# A nanobody against a Yinghuangia acyl carrier protein

Target, an acyl carrier protein from Yinghuangia: MNAPFGYEELSSLMKATAGIAADPLEMAANPESSFADFGLDSLGLMAIVAEIEHNYGTPLGPDAENRKSPREFVELVNSQLTSGV

Starting binder, a nanobody: QVQLVESGGGLVQAGGSLRLSCGASGTVSGIVSNGWYRQASGKQRELVASIDDLGYAAYADSVKGRFTISRDNAKNTVYLQMNSLKPEDTAVYYCKARVRQGGRYRDYWGQGTQVTVSS

Co-folded model of the target and the binder:
Amino acid sequence: MNAPFGYEELSSLMKATAGIAADPLEMAANPESSFADFGLDSLGLMAIVAEIEHNYGTPLGPDAENRKSPREFVELVNSQLTSGV
Amino acid sequence: QVQLVESGGGLVQAGGSLRLSCGASGTVSGIVSNGWYRQASGKQRELVASIDDLGYAAYADSVKGRFTISRDNAKNTVYLQMNSLKPEDTAVYYCKARVRQGGRYRDYWGQGTQVTVSS
């Protein structure tokens, strides 16, 4: 059912939950950039984690809010979405 | 310390396809992302596709569904498959590599390859 979680999906959540307009193309181009570089603070990241867990029914674990970059975060989410395959 | 060479450009009719290649040499192990940019005459250079070192890609809205970026790590080569080409895609296409070097990030650019789409 769920497509792989990529930078476009992350960008949509940042806009919907935190009002952050971040370009998924820039995230892919700058994978070492932090969420802070795009204007998302730790509270905003916690909100995104909660939204993913709610919408996908997938627990992300206690370390999700510690992923400081979009690249690390996308990697973690995808690992959880594909677990059990 | 990274050298990039584009190839595969040319003249093609609208609706046609081209595949651009970007060969990388030098200290390529530090590449963290690759991208394709284009610059039409009189316009600003724009990013059209990016792919990170884990293979997650993103595209500009103007090319989604028509362009695909991919990477062959064995050949240190990045591709841009361009399908359903339109005259608006006419531009010089540049590849870029972002490289981690000693705790810093540097961008390296190719010299560009011309793509011309005739109506």
């Amino acid at each position: 059912m769920n497509a792989p979680f990529g930078y476009e999906e992350l960008s949509s959540l940042m806009k919907a939950t935190a009002g952050i307009a971040a370009d998924p193309l820039e995230m892919a181009a700058n994978p070492e950039s932090s969420f802070a570089d795009f204007g998302l603070d730790s509270l905003g990241l916690m909100a995104i984690v909660a939204e993913i867990e709610h919408n996908y029914g997938t627990p992300l674990g206690p370390d999700a809010e510690n992923r400081k970059s979009p690249r690390e975060f996308v990697e973690l989410v995808n690992s959880q979405l594909t677990s059990g395959v | 310390q990274v050298q990039l060479v584009e190839s595969g450009g040319g003249l093609v009719q609208a609706g046609g396809s081209l595949r651009l290649s970007c060969g990388a040499s030098g200290t390529v192990s530090g590449i963290v992302s690759n991208g394709w940019y284009r610059q039409a005459s009189g316009k600003q250079r724009e990013l059209v596709a990016s792919i990170d070192d884990l293979g997650y890609a993103a595209y500009a809205d103007s090319v989604k569904g028509r362009f695909t970026i991919s990477r062959d790590n064995a050949k240190n080569t990045v591709y841009l498959q361009m399908n359903s080409l339109k005259p608006e895609d006419t531009a010089v296409y540049y590849c870029k590599a972002r490289v981690r070097q000693g705790g810093r990030y540097r961008d390296y650019w190719g010299q560009g390859t011309q793509v011309t789409v005739s109506s």

The site combined a largely nonpolar patch of the target (Tyr7, Pro24, Leu25, Ala28, Ala29 and Val74) with its Asn30–Glu32 loop and the charged Glu8, Arg71 and Glu75. The binder's CDR2 lay across the helices, while CDR1 and CDR3 met the loop. Numbering is sequential along each chain, with no antibody scheme, and all mutations were in the binder.

Nothing was measured in the lab: every structure and every effect was a computed prediction. Each mutant was compared with the incumbent, the best design up to that point.

## The rim of the site

With Ile51→Leu and Tyr59→Asp included, the binder was predicted to track the starting design closely. Either side chain at 51 only grazed target Ala28. Tyr59 had brushed target Glu8 and Leu25, and aspartate put a like charge near that glutamate without evident cost. Both positions seemed peripheral, and neither mutation was kept.

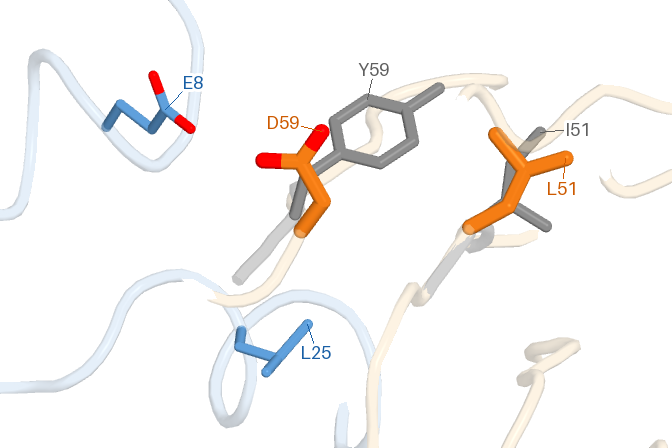
Tyr59→Asp and Ile51→Leu near target Glu8 and Leu25, with old side chains gray, new ones orange and target residues blue. The close-ups each come from a single predicted structure, whose polar contacts are dashed; some don't hold up in repeat predictions, and the text doesn't count them.

Val32→Ser probably made no difference to modelled binding, and was set aside. The valine had rested against target Pro31, which serine hardly reached, and binder Asp52 also lost its packing on that proline. These contacts were apparently dispensable.

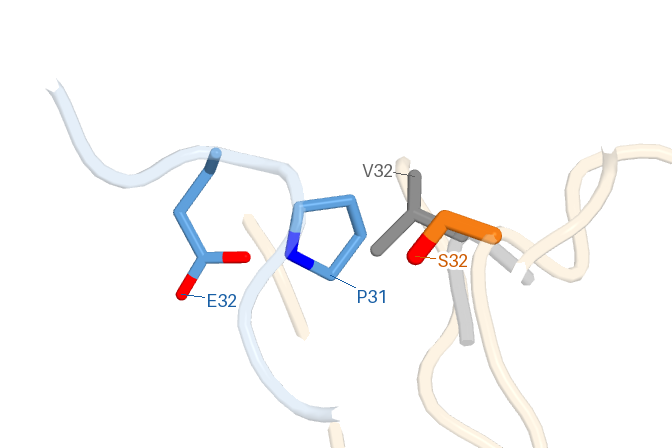
Val32→Ser beside target Pro31 and Glu32.

## CDR2 across the helices

Here Ser50→Asp, Asp53→Thr, Tyr56→Trp and Ala58→Pro sharply lowered predicted binding, leaving no reliable placement for the binder. Ser50 had sat against target Ala28 and Ala29, a poor setting for a charge, and Asp53 had made a salt bridge to target Arg71 that threonine could not supply. A larger ring at 56 or a backbone-constraining proline at 58 might also have hurt.

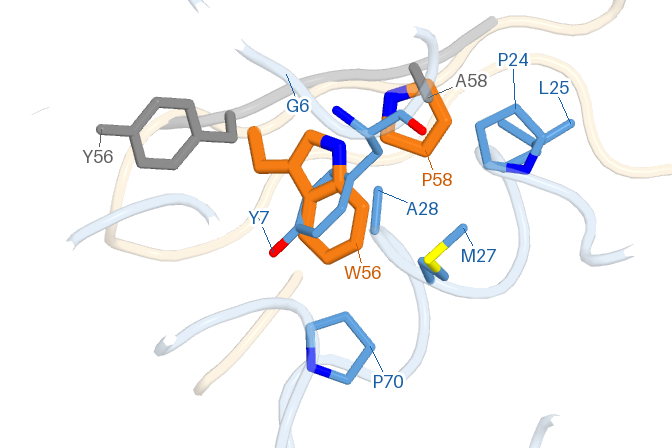
Tyr56→Trp and Ala58→Pro laid onto the incumbent's pose, near target Tyr7, Pro24, Leu25 and Ala28.

As long as it carried Ser33→Val, Tyr56→Val, Ala58→Leu and Tyr105→Asn, the binder was expected to fall far short of the incumbent. No convincing complex emerged. Valine side chains could not reproduce the hydrogen bonds from Ser33 to the target's Ala29 backbone or from Tyr56 to its Asn78. Leucine may have crowded target Pro24 and Leu25, and the ring against target Glu32 was gone too, so blame could not be apportioned.

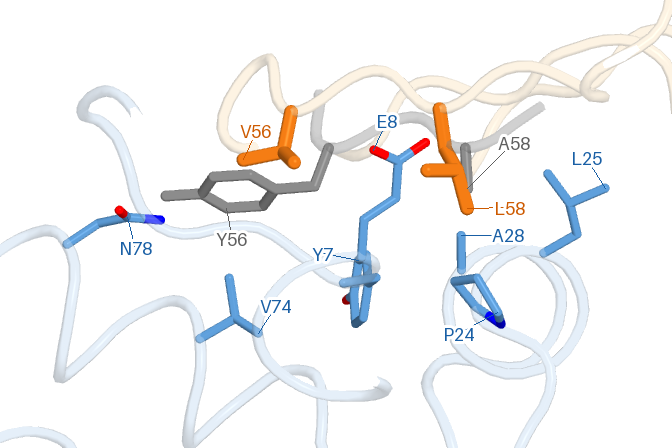
Ala58→Leu and Tyr56→Val among target Tyr7, Pro24, Leu25, Val74 and Asn78.

## Around the target's Asn30–Glu32 loop

Arg100→Pro with Gln101→Glu probably left computed binding unchanged, and the pair was not retained. Neither CDR3 position held a consistent target contact before or after, which may be why such drastic chemistry was tolerated.

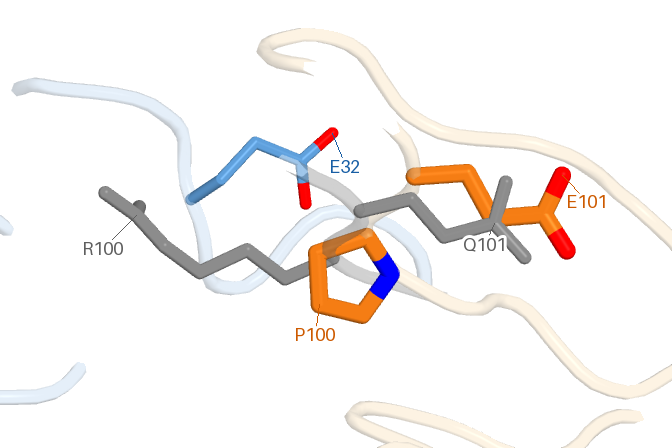
Arg100→Pro and Gln101→Glu, with target Glu32.

Here Ser33→Leu alone cut predicted binding steeply, and the binder could no longer be placed with confidence. Serine had fitted against target Ala29 and Pro31 while hydrogen-bonding to the Ala29 backbone. Leucine removed the hydroxyl and added bulk where there was probably little room.

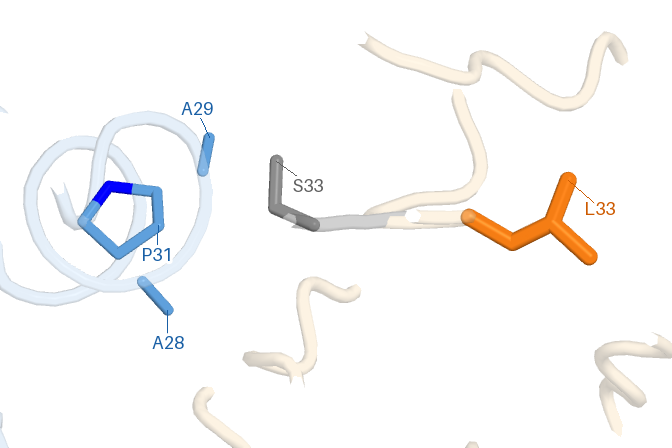
Ser33→Leu laid onto the incumbent's pose, against target Ala28, Ala29 and Pro31.

With Ser33→Leu, Asp52→Asn, Arg98→Lys and Tyr105→Gly, the mutant was predicted to trail the incumbent badly, again without a dependable pose. The last three altered hydrogen-bond partners of target Tyr7 and Asn30 and removed the ring against its Glu32. Since leucine at 33 was damaging enough alone, this said little about them.

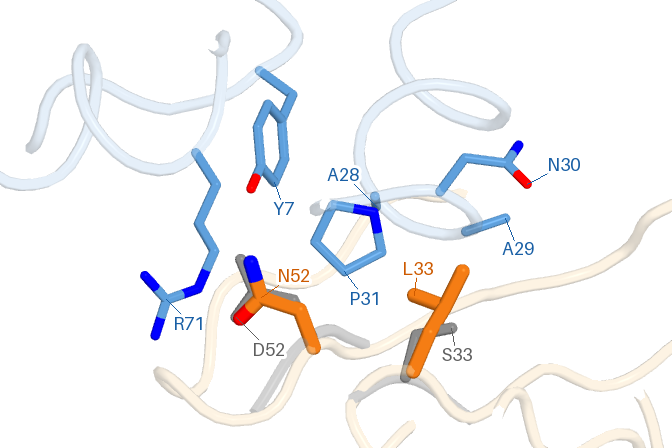
Ser33→Leu and Asp52→Asn laid onto the incumbent's pose, near target Tyr7, Ala29 and Pro31.

## Between target Tyr7, Pro31 and Arg71

Asp52→Met probably impaired binding severely, judging by the prediction, which found no settled arrangement. Aspartate had hydrogen-bonded to target Tyr7 and lain against both it and Pro31. A longer, nonpolar methionine presumably could not satisfy the tyrosine hydroxyl in the same way.

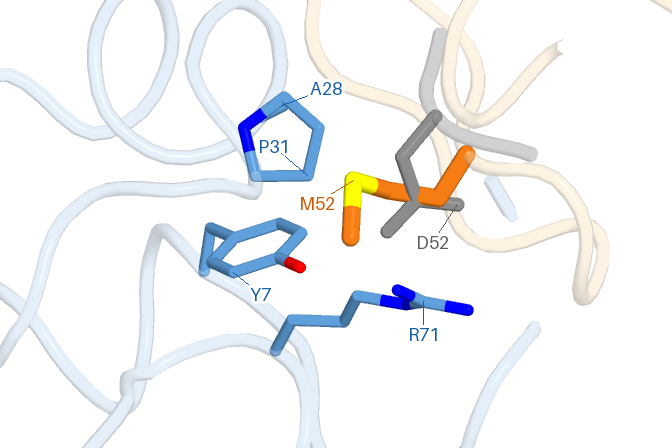
Asp52→Met among target Tyr7, Ala28, Pro31 and Arg71.

Here Ser33→Pro with Leu54→Met lowered modelled binding. Methionine kept leucine's packing against target Arg71 and Glu75, but proline held none of serine's contacts, and binder Val32 and Asp52 came away from target Pro31. New hydrogen bonds from binder Asn34 and Ser50 to the target backbone did not make up the difference. Position 33 was the likelier cause, though it was not isolated.

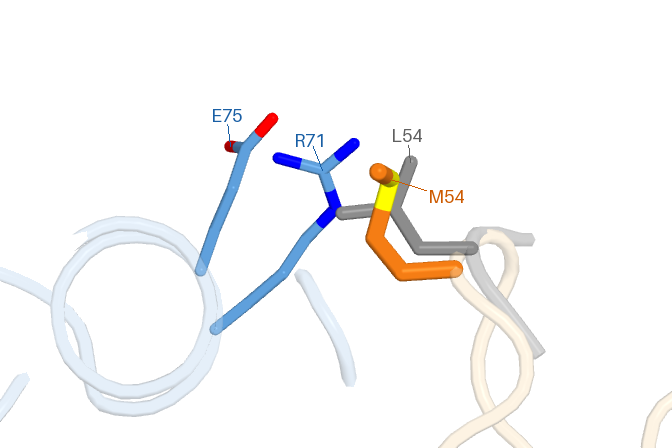
Leu54→Met beside target Arg71 and Glu75.

## CDR3 and its partners in CDR2

With Arg106→Lys in place, the binder was expected to stay level with the incumbent, which remained the starting design. The swap preserved the positive charge, and neither side chain steadily engaged the target.

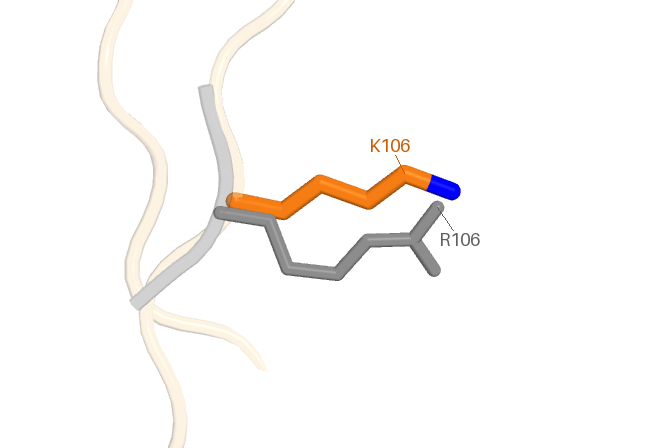
Arg106→Lys, with no target residue close enough to draw.

Asp52→Asn with Tyr105→Arg probably weakened binding greatly, as computed, and gave no trustworthy pose. The amide may have been a poorer hydrogen-bond acceptor for target Tyr7 than the carboxylate. Arginine might have paired with target Glu32, where the tyrosine had rested, but no net benefit appeared, and either mutation could have been responsible.

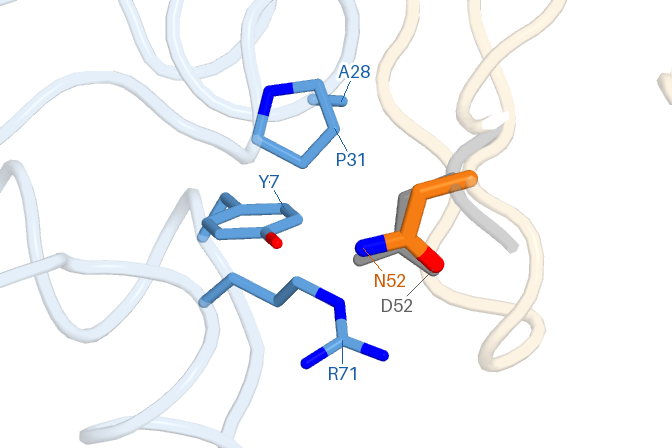
Asp52→Asn laid onto the incumbent's pose, near target Tyr7, Ala28, Pro31 and Arg71.

Here Asp107→Asn raised predicted binding, and the mutant became the incumbent. Neither residue made a lasting target contact, and binder Tyr56 lost its packing on target Asn78, so the contacts did not explain the gain. Removing a negative charge may have suited an acidic target, but that was conjecture.

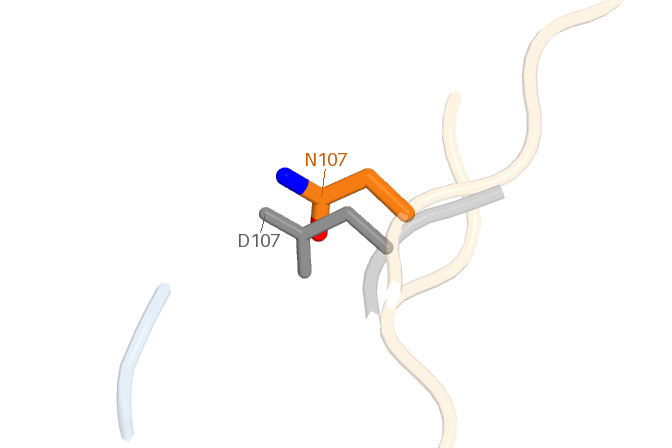
Asp107→Asn, with no target residue within drawing range.

Once Ala58→Val and Arg98→Thr were added, the binder was predicted to underperform this incumbent by a wide margin. Arg98 had hydrogen-bonded to target Asn30 and formed a salt bridge with its Glu32; threonine merely leaned on target Pro31. Valine reached target Ala28 as well as Pro24 and Leu25. The pose shifted, binder Ser33 moved its hydrogen bond from target Ala29 to Ala28, and binder Asp52 lost its bond to target Tyr7. Extra bulk, a lost anchor or both could have displaced it.

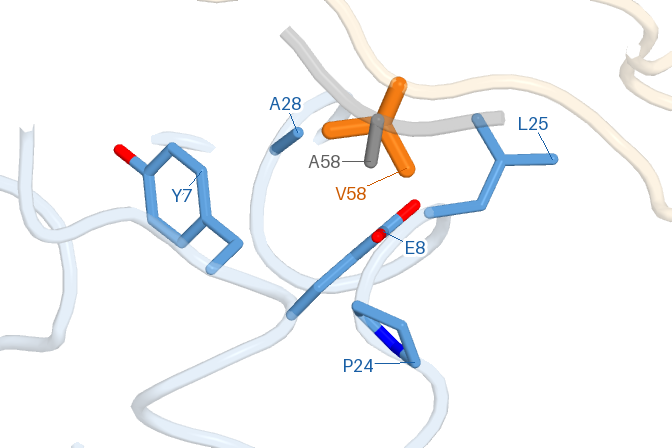
Ala58→Val near target Pro24, Leu25 and Ala28.

Tyr56→Ile with Lys96→Arg probably improved binding, by the prediction, and both were carried forward. The tyrosine had spread over target Met1, Ala3, Tyr7, Val74 and Glu75, whereas isoleucine kept to Tyr7 and Val74. Lysine had scarcely reached target Ala29, but arginine hydrogen-bonded to its backbone and to target Asn30, and binder Ser33 gained a bond to the target's Ala28 backbone. The longer reach and multiple donors of arginine offered a plausible explanation, although the mutations were not separated.

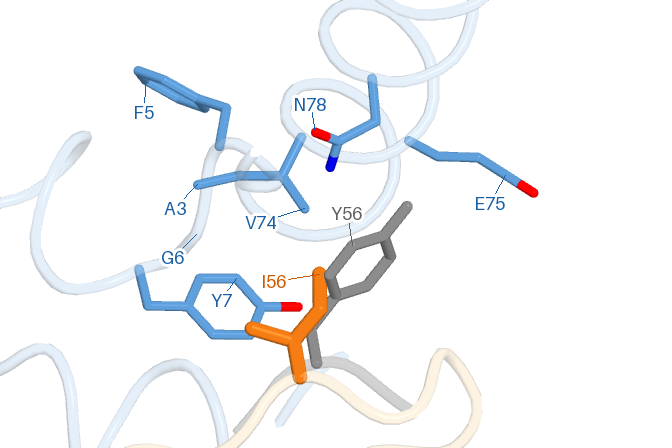
Tyr56→Ile among target Ala3, Tyr7, Val74, Glu75 and Asn78.

## The face over target Pro24 to Ala29

Here Val32→Ala, Ser33→Thr, Asp52→Asn and Tyr59→Glu greatly reduced computed binding, leaving the pose uncertain. Positions 32 and 59 had tolerated other substitutions, so suspicion fell on 33 and 52, which had hydrogen-bonded to the target's backbone and Tyr7 respectively. Even an added methyl or an amide may have been too much there.

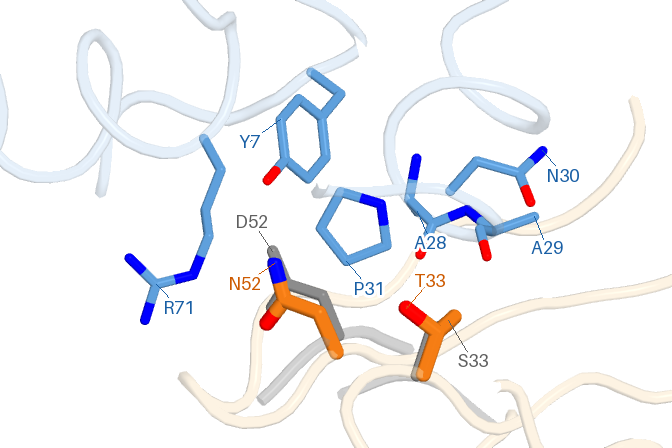
Ser33→Thr and Asp52→Asn laid onto the incumbent's pose, near target Tyr7, Ala28, Ala29 and Pro31.

Carrying Asp52→Phe, Ile56→Asn, Ala58→Gln and Arg96→Leu, the binder was expected to lag far behind the incumbent, and no credible complex formed. Nonpolar groups replaced hydrogen-bond partners of target Tyr7, Ala29 and Asn30, while amides replaced nonpolar groups against its Tyr7, Val74, Pro24 and Leu25. That reversal probably mismatched both kinds of surface.

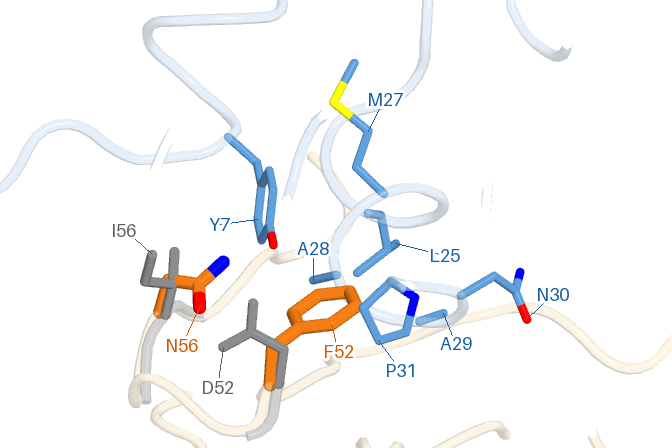
Asp52→Phe and Ile56→Asn laid onto the incumbent's pose, near target Tyr7, Leu25, Ala28 and Pro31.

Val28→Ile, Val32→Ser, Ser50→Ala and Tyr59→Asp together probably strengthened modelled binding, and all were kept. Alanine preserved serine's packing on target Ala28 and Ala29, perhaps suiting their methyl groups better, and binder Ile56 gained contact with target Gly6. Position 28 still had no steady contact, Ser32 only skimmed the target loop, and Asp59 again sat near target Glu8. Those last two mutations had looked neutral earlier, which pointed toward Ala50 without proving it.

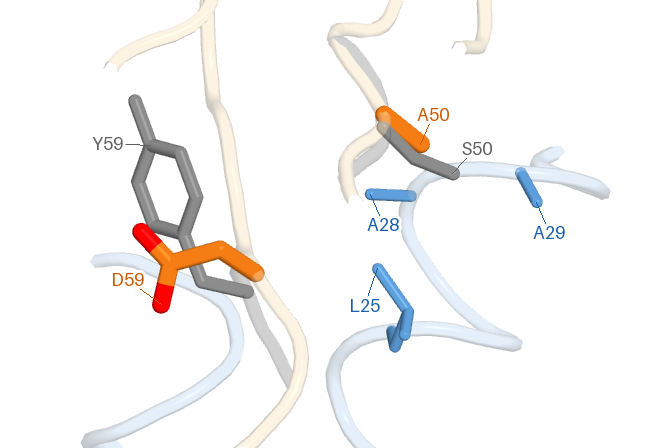
Ser50→Ala and Tyr59→Asp, with target Leu25, Ala28 and Ala29.

Here Ser32→Leu with Ala58→His lowered predicted binding, so the incumbent stood. Leucine restored packing on target Pro31, and histidine extended beyond target Pro24 and Leu25 to Tyr7 and Glu8. However, binder Ile56 lost its hold on target Gly6 and Val74, suggesting that the added bulk made its contacts at the expense of the existing fit.

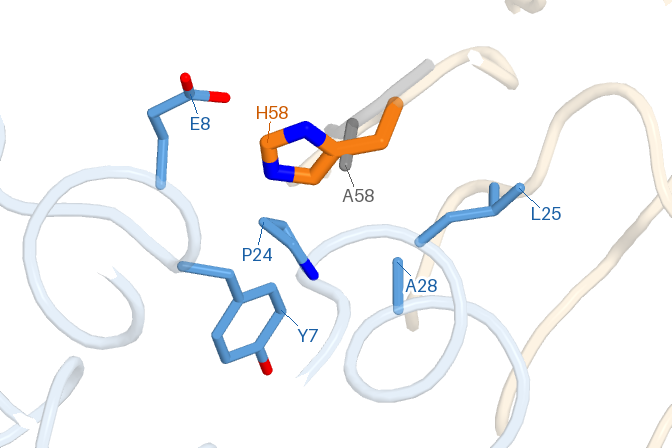
Ala58→His among target Tyr7, Glu8, Pro24, Leu25 and Ala28.

## The whole interface

The best design carried Val28→Ile, Val32→Ser, Ser50→Ala, Tyr56→Ile, Tyr59→Asp, Lys96→Arg and Asp107→Asn. It was predicted to bind far better than the start, with a confidently modelled interface.

Its sequence: QVQLVESGGGLVQAGGSLRLSCGASGTISGISSNGWYRQASGKQRELVAAIDDLGIAADADSVKGRFTISRDNAKNTVYLQMNSLKPEDTAVYYCRARVRQGGRYRNYWGQGTQVTVSS

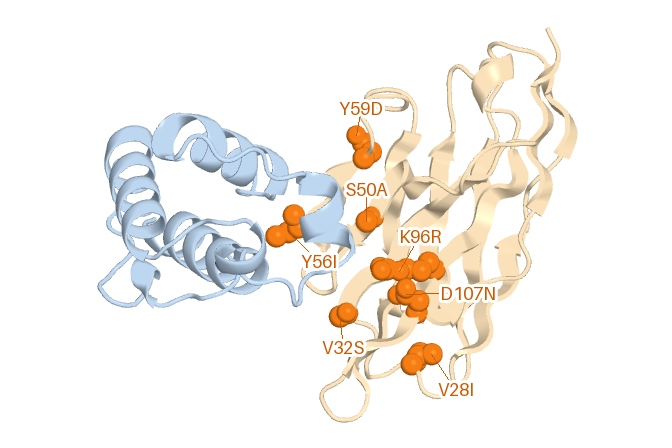
The final complex, with the target pale blue, the binder pale orange and side chains that differ from the start as orange spheres.

The predictions favored a close-fitting binder with well-placed hydrogen bonds. The clearest evidence was for a small serine at 33 against the target's Ala28–Ala29 backbone and an aspartate at 52 for its Tyr7. With less isolated support, they favored arginines at 96 and 98 for target Ala29, Asn30 and Glu32, alanines at 50 and 58 over the nonpolar helix, and a hydrophobic isoleucine at 56 against target Tyr7 and Val74. Away from the contacts, neutral asparagine was preferred to aspartate at 107.

The best design also retained salt bridges from binder Asp53 and Lys64 to target Arg71 and Glu8, and packing by binder Leu47 and Leu54, though none was tested alone. Binder positions 32, 51, 59, 100, 101 and 106 appeared more forgiving. What the predictions argued against was replacing Ser33 or Asp52, enlarging Ala58 or giving up Arg98: every mutant that did so fared worse, although the last two changes always came with others.